Target, lincosamide resistance protein from Actinomycetota: MTAYDAFDPRRIIEVLNQHNVEYVLVGGYAARLYGARRPTYDIDIAPSMELDNLQRLSAALRELGAGIRVDDLPDGLPFDCSGESLRGMRMLNLRTPVGDLDLTFAPAGYPDGYHGLLPGVQERVIDSVRVKVAALDDVIASKTAAARPKDLDALPELIDLARRDRKDKG

Starting minibinder: MSRKKEFLSKENIEKLYRMGERLEEGEPLDEEEFEELVREIKGEGLDDELMRRLSLVLKELKKGRSNAVIMYAKQLERARRRR

In silico complex, binder last:
Amino acid sequence: MTAYDAFDPRRIIEVLNQHNVEYVLVGGYAARLYGARRPTYDIDIAPSMELDNLQRLSAALRELGAGIRVDDLPDGLPFDCSGESLRGMRMLNLRTPVGDLDLTFAPAGYPDGYHGLLPGVQERVIDSVRVKVAALDDVIASKTAAARPKDLDALPELIDLARRDRKDKG
Amino acid sequence: MSRKKEFLSKENIEKLYRMGERLEEGEPLDEEEFEELVREIKGEGLDDELMRRLSLVLKELKKGRSNAVIMYAKQLERARRRR
Repeated sequence: MTAYDAFDPRRIIEVLNQHNVEYVLVGGYAARLYGARRPTYDIDIAPSMELDNLQRLSAALRELGAGIRVDDLPDGLPFDCSGESLRGMRMLNLRTPVGDLDLTFAPAGYPDGYHGLLPGVQERVIDSVRVKVAALDDVIASKTAAARPKDLDALPELIDLARRDRKDKG
Repeated sequence: MSRKKEFLSKENIEKLYRMGERLEEGEPLDEEEFEELVREIKGEGLDDELMRRLSLVLKELKKGRSNAVIMYAKQLERARRRR
């Protein structure tokens, strides 16, 4: 079974929510919820950096079977997953049996992370599971600031989606 | 045959952590400093399991990737202090 066949974003979101993790969905999967057609096989989240939230996040990550994503270990590198271990991290790229999960505590362009994203958050429902999704304009701004080749490749579609959304509301 | 160590030295844990932090802040890897750290770690006589995990982490560091490096350095320091 390939990573594409195992990708289950609903399951990842469900476990995070069951553990009461405070986070905002960002990145390519957030873009998919706004209609982007570029495929994505991972989930990016911006979790709150408060210690009690990091403790809840670590419990969710342990339930998901998360390991650190490294080239030589297809199932990920085991680590001591705790609120303390997550404290002070800026990013952490994880692999789980149901898909890759990236923690981006301060996305490019958003140094306040979770709290900087909250004002624009859109609530969406994915197969009966609620999730806070970064505003499309914030996804665009963050990809623009990051300026990686994959981010630049994604931008034209997202900008077009944002223009259509504004026209439909106008 | 002497017993192999179960813990990386405090000095090399700190070097590993600082290198990871510098990468995360955007500084390029200092190749000479990296090669020195690899030699120092190999010279500690660490047990096979610890050395295997450190080899994976050092490979990430050489590629300019910081998050496994920072996480493992923190984990190793906590284990050392509990001793």

Nothing was measured in the lab: all structures were predicted, and each outcome reflects how the modelled interface scored.

## Step 1: R39E/N67E/Y72F

R39E/N67E/Y72F scored far below the starting design, which remained the baseline. On binder helix 4, Asn67 had rested against target Leu92 and hydrogen-bonded to both the backbone and side chain of Asn93. Glu67 added contact with Met91 but lost the backbone bond, possibly because a carboxylate cannot donate a hydrogen bond. Binder Phe72 only grazed target Leu77, and position 39 on helix 2 had no stable contact in either form.

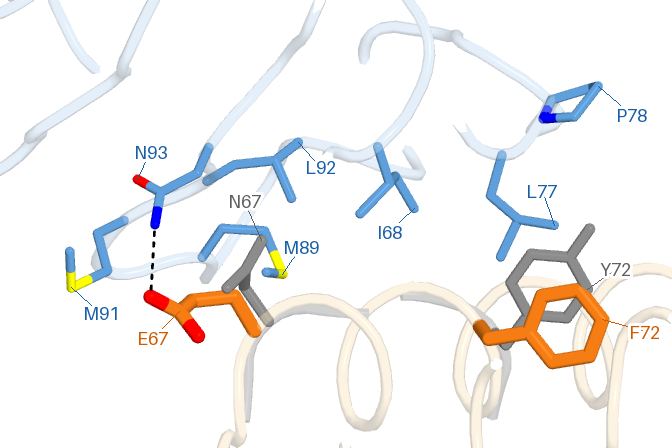
N67E and Y72F, with old side chains in gray, new ones in orange, and target residues including Leu77, Leu92 and Asn93 in blue. The close-ups each come from a single predicted structure, whose polar contacts are dashed; the discussion ignores those that don't recur across predictions.

## Step 2: E24W/I70W

E24W/I70W came out behind in the prediction and was dropped. Trp24 on binder helix 1 kept the glutamate's contact with target Arg90 and also reached Met91, while Trp70 on helix 4 lay against target Met89 as isoleucine had. No lost contact explained the result, although the large rings may have fitted this surface poorly.

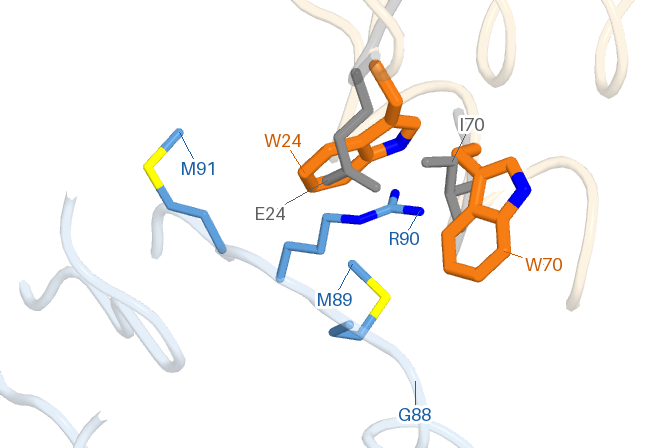
E24W and I70W beside target Met89, Arg90 and Met91.

## Step 3: E24Y/R65N

The pair E24Y/R65N was expected to hurt, so the baseline stood. Binder Tyr24 still leaned on target Arg90. In the binder loop, however, Arg65 had formed a salt bridge with target Asp71, whereas neutral Asn65 merely brushed Arg69. Nearby, binder Asn67 lost its contact with Leu92 and its bond to the Asn93 backbone. These losses probably outweighed new contacts with target Leu77 and Asp80.

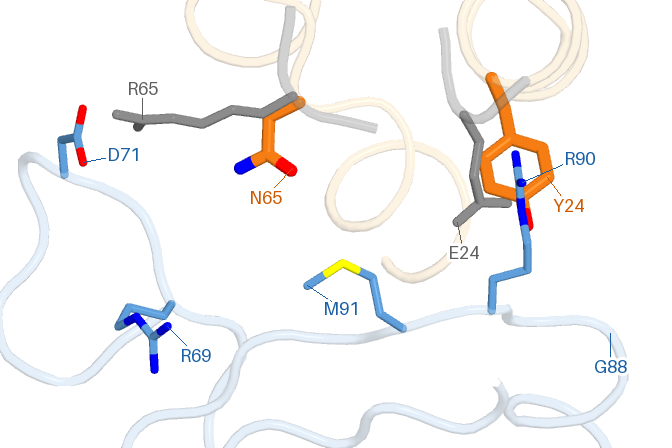
E24Y and R65N with target Arg69, Asp71 and Arg90.

## Step 4: E24I/A68V

E24I/A68V was inferior by the score and was not kept. Binder Ile24 stayed against target Arg90. On helix 4, Ala68 had only skimmed target Ile68 and Val70, and the larger valine made fuller contact with Ile68. Binder Glu60 also gained a hydrogen bond to the Asp71 backbone, so the contacts left the decline unexplained.

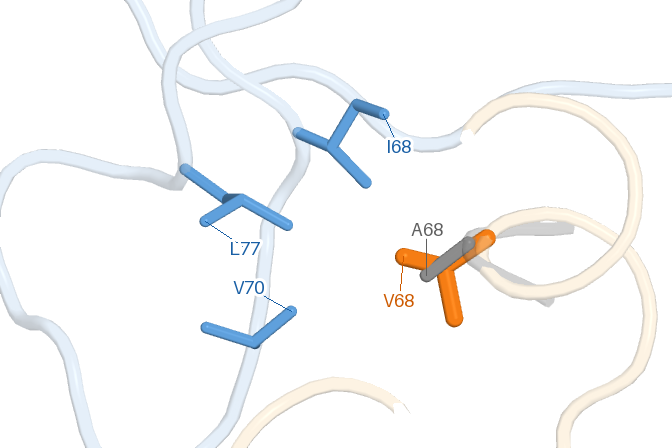
A68V among target Ile68, Val70 and Leu77.

## Step 5: E60P/R65T/N67H

With E60P/R65T/N67H, the design scored below the baseline and was set aside. Binder His67 spread across target Met91, Leu92 and Asn93 and preserved the backbone hydrogen bond. Binder Pro60 and Thr65 both touched target Val70, but the salt bridge from position 65 to Asp71 was gone. That loss, or strain from a proline in helix 3, may have masked any benefit of the histidine.

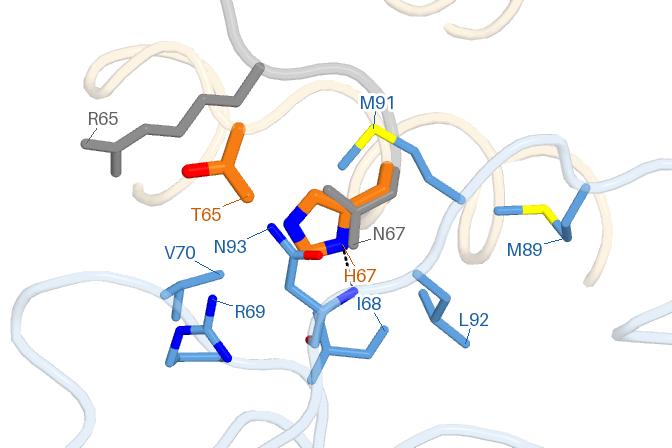
N67H and R65T with target Val70, Met91, Leu92 and Asn93.

## Step 6: E24M/E25F

The prediction put E24M/E25F behind the baseline, and neither change was retained. Binder Met24 maintained the contact with target Arg90. Next to it on helix 1, Glu25 had lightly touched that arginine, while Phe25 found no lasting partner. Removing two negative charges beside a positive residue plausibly cost some attraction, even though binder Arg82 gained a salt bridge with target Asp80.

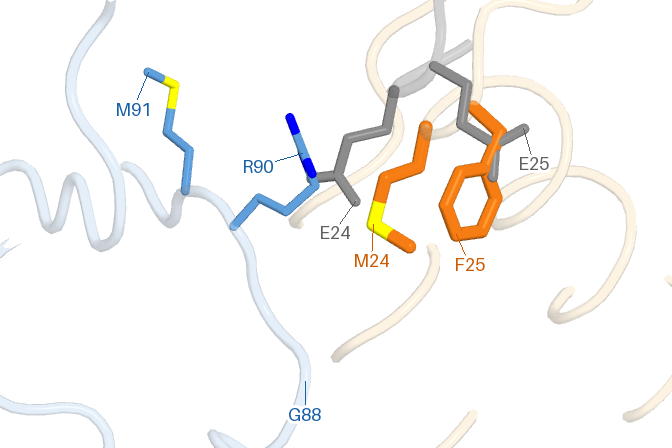
E24M and E25F near target Gly88, Arg90 and Met91.

## Step 7: E60I/I70F

E60I/I70F came out far behind and was discarded. In the baseline, binder Glu60 had rested on target Val70, and binder Ile70 on Met89. The variant could not be placed reliably on the target, so there were no new contacts to interpret and neither change could be blamed alone.

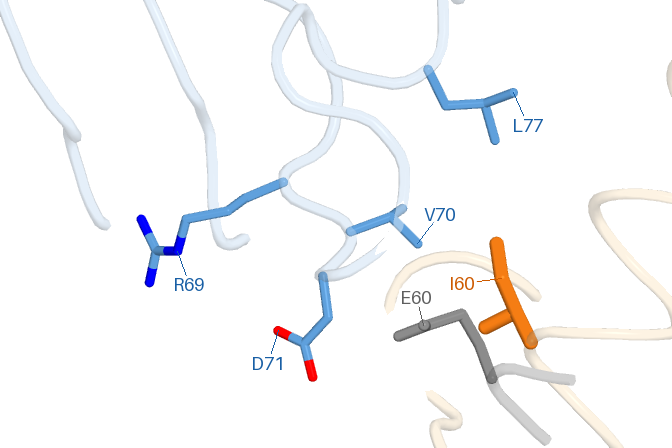
E60I with target Arg69, Val70, Asp71 and Leu77.

## Step 8: I70V/Y72Q/R78V

Together, I70V/Y72Q/R78V were expected to hurt and were not adopted. All three lay on binder helix 4. The smaller valine at position 70 still met target Met89, and Gln72 gained contact with Leu77. Binder Val78 gave up the arginine's salt bridge with target Asp80 and scarcely reached Glu84. The missing bridge was the most visible difference, but its effect was not isolated.

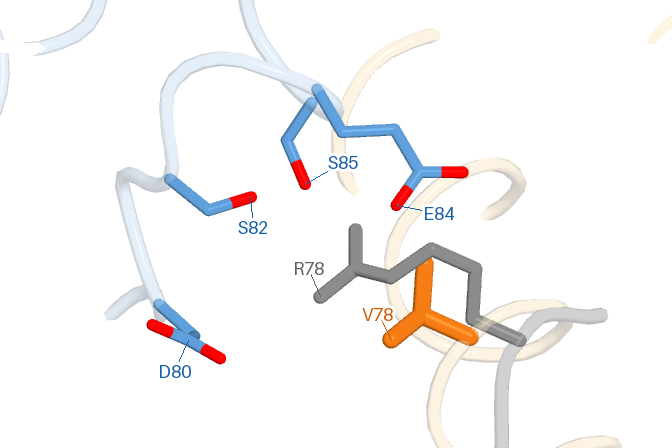
R78V beside target Asp80, Ser82, Glu84 and Ser85.

## Step 9: K59Y/Q75K

By the score, K59Y/Q75K was far inferior, leaving the baseline in place. Lys59 on binder helix 3 had formed a salt bridge with target Asp72. Gln75 on helix 4 had lain against Phe79 and Asp80, hydrogen-bonding to the latter's backbone. No trustworthy arrangement was predicted for the variant, so the cause stayed uncertain, though a charged lysine might sit poorly against Phe79.

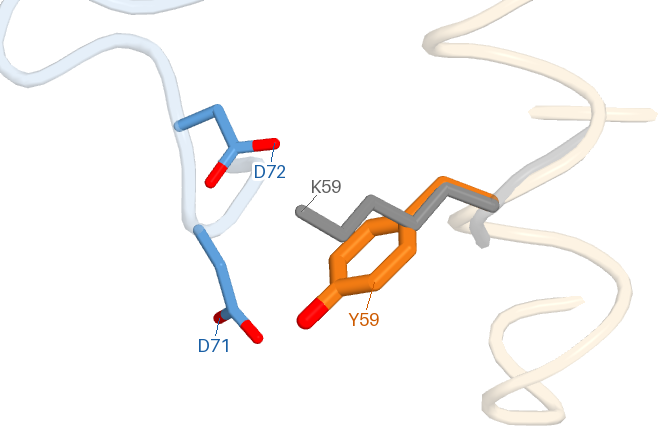
K59Y, overlaid on the earlier design's pose, with target Asp71 and Asp72.

## Step 10: E24D/K74V/Q75N

E24D/K74V/Q75N scored below the baseline and went no further. Binder Asp24 gained a salt bridge with target Arg90, and Asn75 reproduced the glutamine's contacts. On helix 4, Lys74 had hydrogen-bonded to the backbone of target Ser85 and Arg87, whereas Val74 simply rested on Ser85. Valine's side chain cannot donate those bonds, making it a plausible source of the decline.

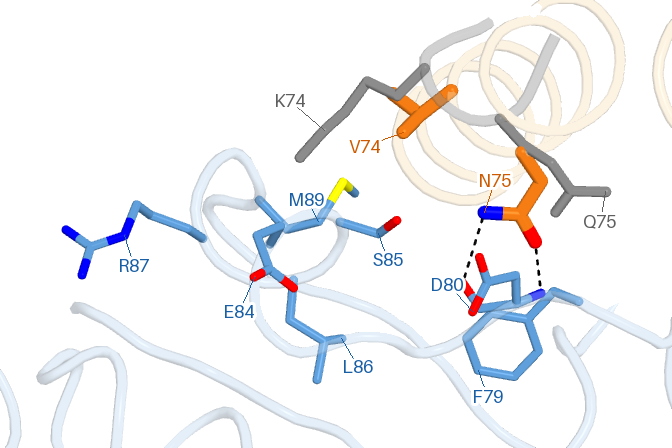
Q75N and K74V with target Phe79, Asp80, Ser85 and Arg87.

## Step 11: R53K/N67H

R53K/N67H came out ahead in the prediction and became the baseline. Binder His67 covered target Met91, Leu92 and Asn93 and kept the bond to the Asn93 backbone, suggesting that its ring usefully combined breadth with hydrogen bonding. Lys53 on helix 3, like the arginine before it, only grazed target Leu77, and binder Glu60 gained a bond to the Asp71 backbone. N67H looked the likelier contributor, but it was never tested alone and had not rescued step 5.

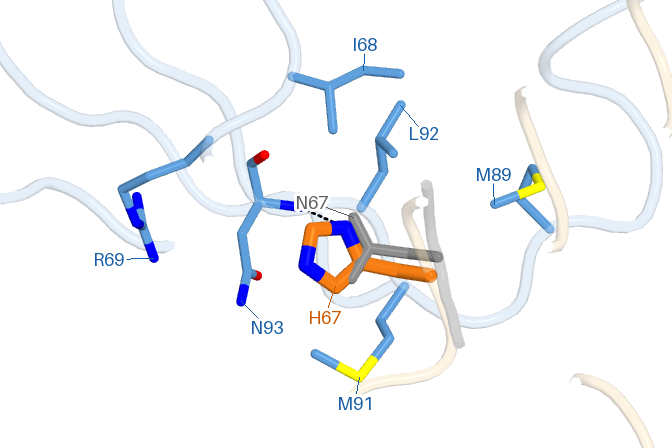
N67H beside target Met91, Leu92 and Asn93.

## Step 12: E24Q/Q75H

Adding E24Q/Q75H was expected to help, and both changes entered the baseline. Binder Gln24 stayed on target Arg90 while neighbouring Glu25 formed a salt bridge with it, perhaps favoured by removal of the adjacent negative charge. Binder His75 retained the Phe79 contact and the bond to the Asp80 backbone. Elsewhere on the binder, His67 gained a hydrogen bond to target Asn93 and Tyr72 met Ile68, while Lys59 lost its bridge to Asp72.

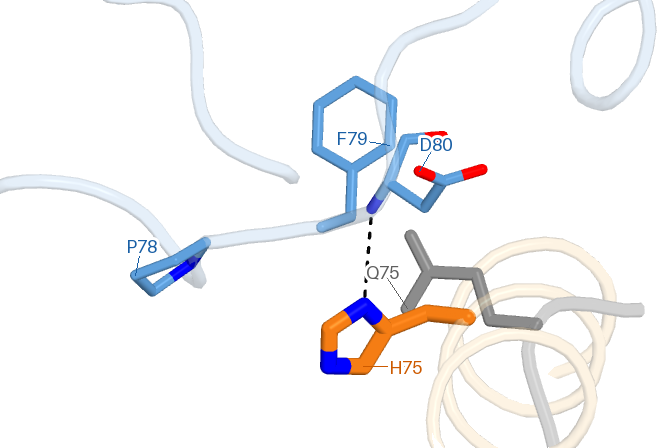
Q75H with target Pro78, Phe79 and Asp80.

## Step 13: K59N/H67T/K74Q

K59N/H67T/K74Q fell far behind the baseline and was rejected. Binder Thr67 touched only target Leu92, losing the histidine's Met91 contact and its bonds to Asn93. Binder Gln74 kept neither the lysine's bonds to the Ser85 and Arg87 backbone nor its contact with Met89. Helix 1 also lost its hold on target Arg90. Asn59 had no partner, but Lys59 had hardly reached Asp72, so the helix 4 changes probably mattered more.

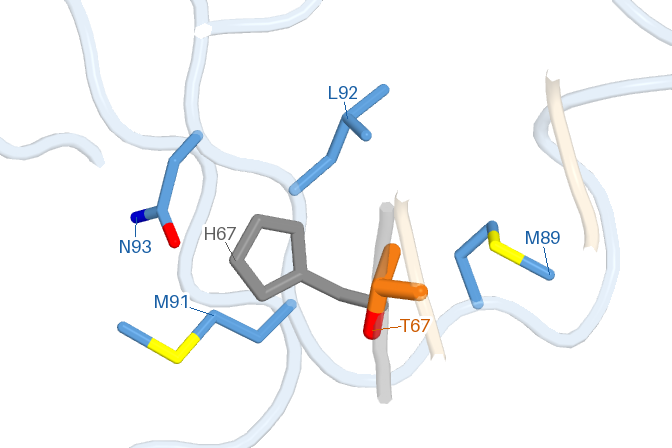
H67T near target Met89, Met91, Leu92 and Asn93.

## Step 14: K53H/H75T/R78V

K53H/H75T/R78V was superior by the score and was carried forward. Binder His53 extended the lysine's contact with target Leu77 to Pro78, a nonpolar patch that may suit a flat ring. Thr75 sat against both Phe79 and Asp80 and preserved the backbone hydrogen bond. Binder Val78 still touched Asp80 but lost the salt bridge. R78V had also appeared in step 8, so its own effect remained unclear, but that bridge was evidently dispensable here.

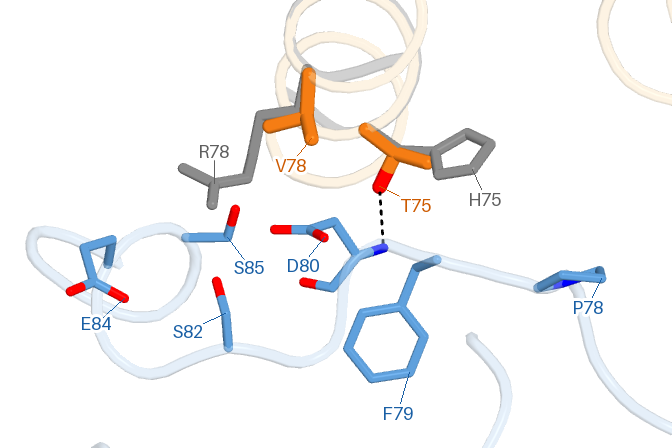
H75T and R78V with target Phe79, Asp80 and Glu84.

## Step 15: L56M/V57I

L56M/V57I scored about level with the baseline, which was retained. On binder helix 3, Met56 lay against target Leu73 just as leucine had. Ile57 made fuller contact with Leu77 than valine had, but binder His53 lost contact with Pro78. The gain and loss may have cancelled.

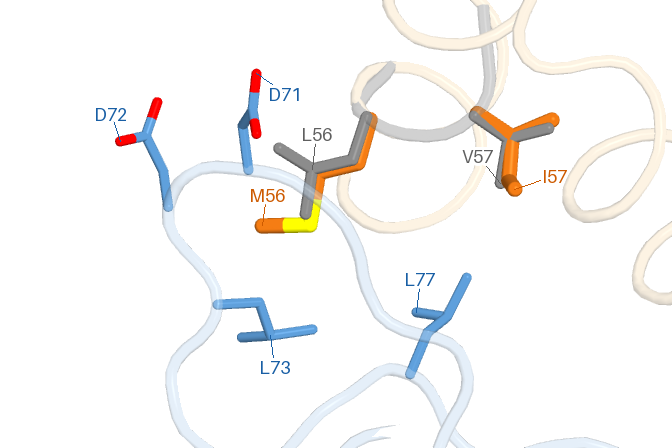
L56M and V57I beside target Leu73 and Leu77.

## Final design

The best design came from step 14. It carried E24Q/R53H/N67H/Q75T/R78V relative to the start, scored far above it, and had a confidently predicted interface.

Final sequence: MSRKKEFLSKENIEKLYRMGERLQEGEPLDEEEFEELVREIKGEGLDDELMRHLSLVLKELKKGRSHAVIMYAKTLEVARRRR

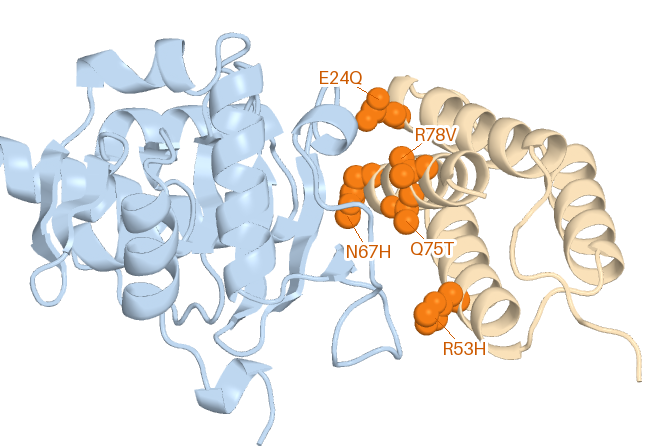
The final complex, with the target in pale blue, the binder in pale orange and side chains differing from the start as orange spheres.

## What the predictions favoured

Binder helix 4 carried much of the interface. The predictions favoured a hydrogen-bonding ring, histidine, at position 67 against target Met91, Leu92 and Asn93, and a long donor, lysine, at 74 for the Ser85 and Arg87 backbone. Position 75 suited histidine or threonine, each touching Phe79 and bonding to the Asp80 backbone. Binder Ile70 covered Met89, and Met71, never varied, occupied a hydrophobic patch including target Ile68, Phe79, Leu86 and Leu92.

Around this core, the favoured binder placed His53 on target Leu77 and Pro78 and matched the target's charges: Lys63 and Arg65 to Asp71, Arg82 to Asp80, and Glu25, beside neutral Gln24, to Arg90.

The predictions disfavoured designs with hydrophobic residues at binder position 24, aromatics at 70, proline or isoleucine at 60, glutamate or threonine at 67, lysine at 75, or replacements of Arg65 or Lys74. Every step combined changes, so these preferences at single positions remained inferences.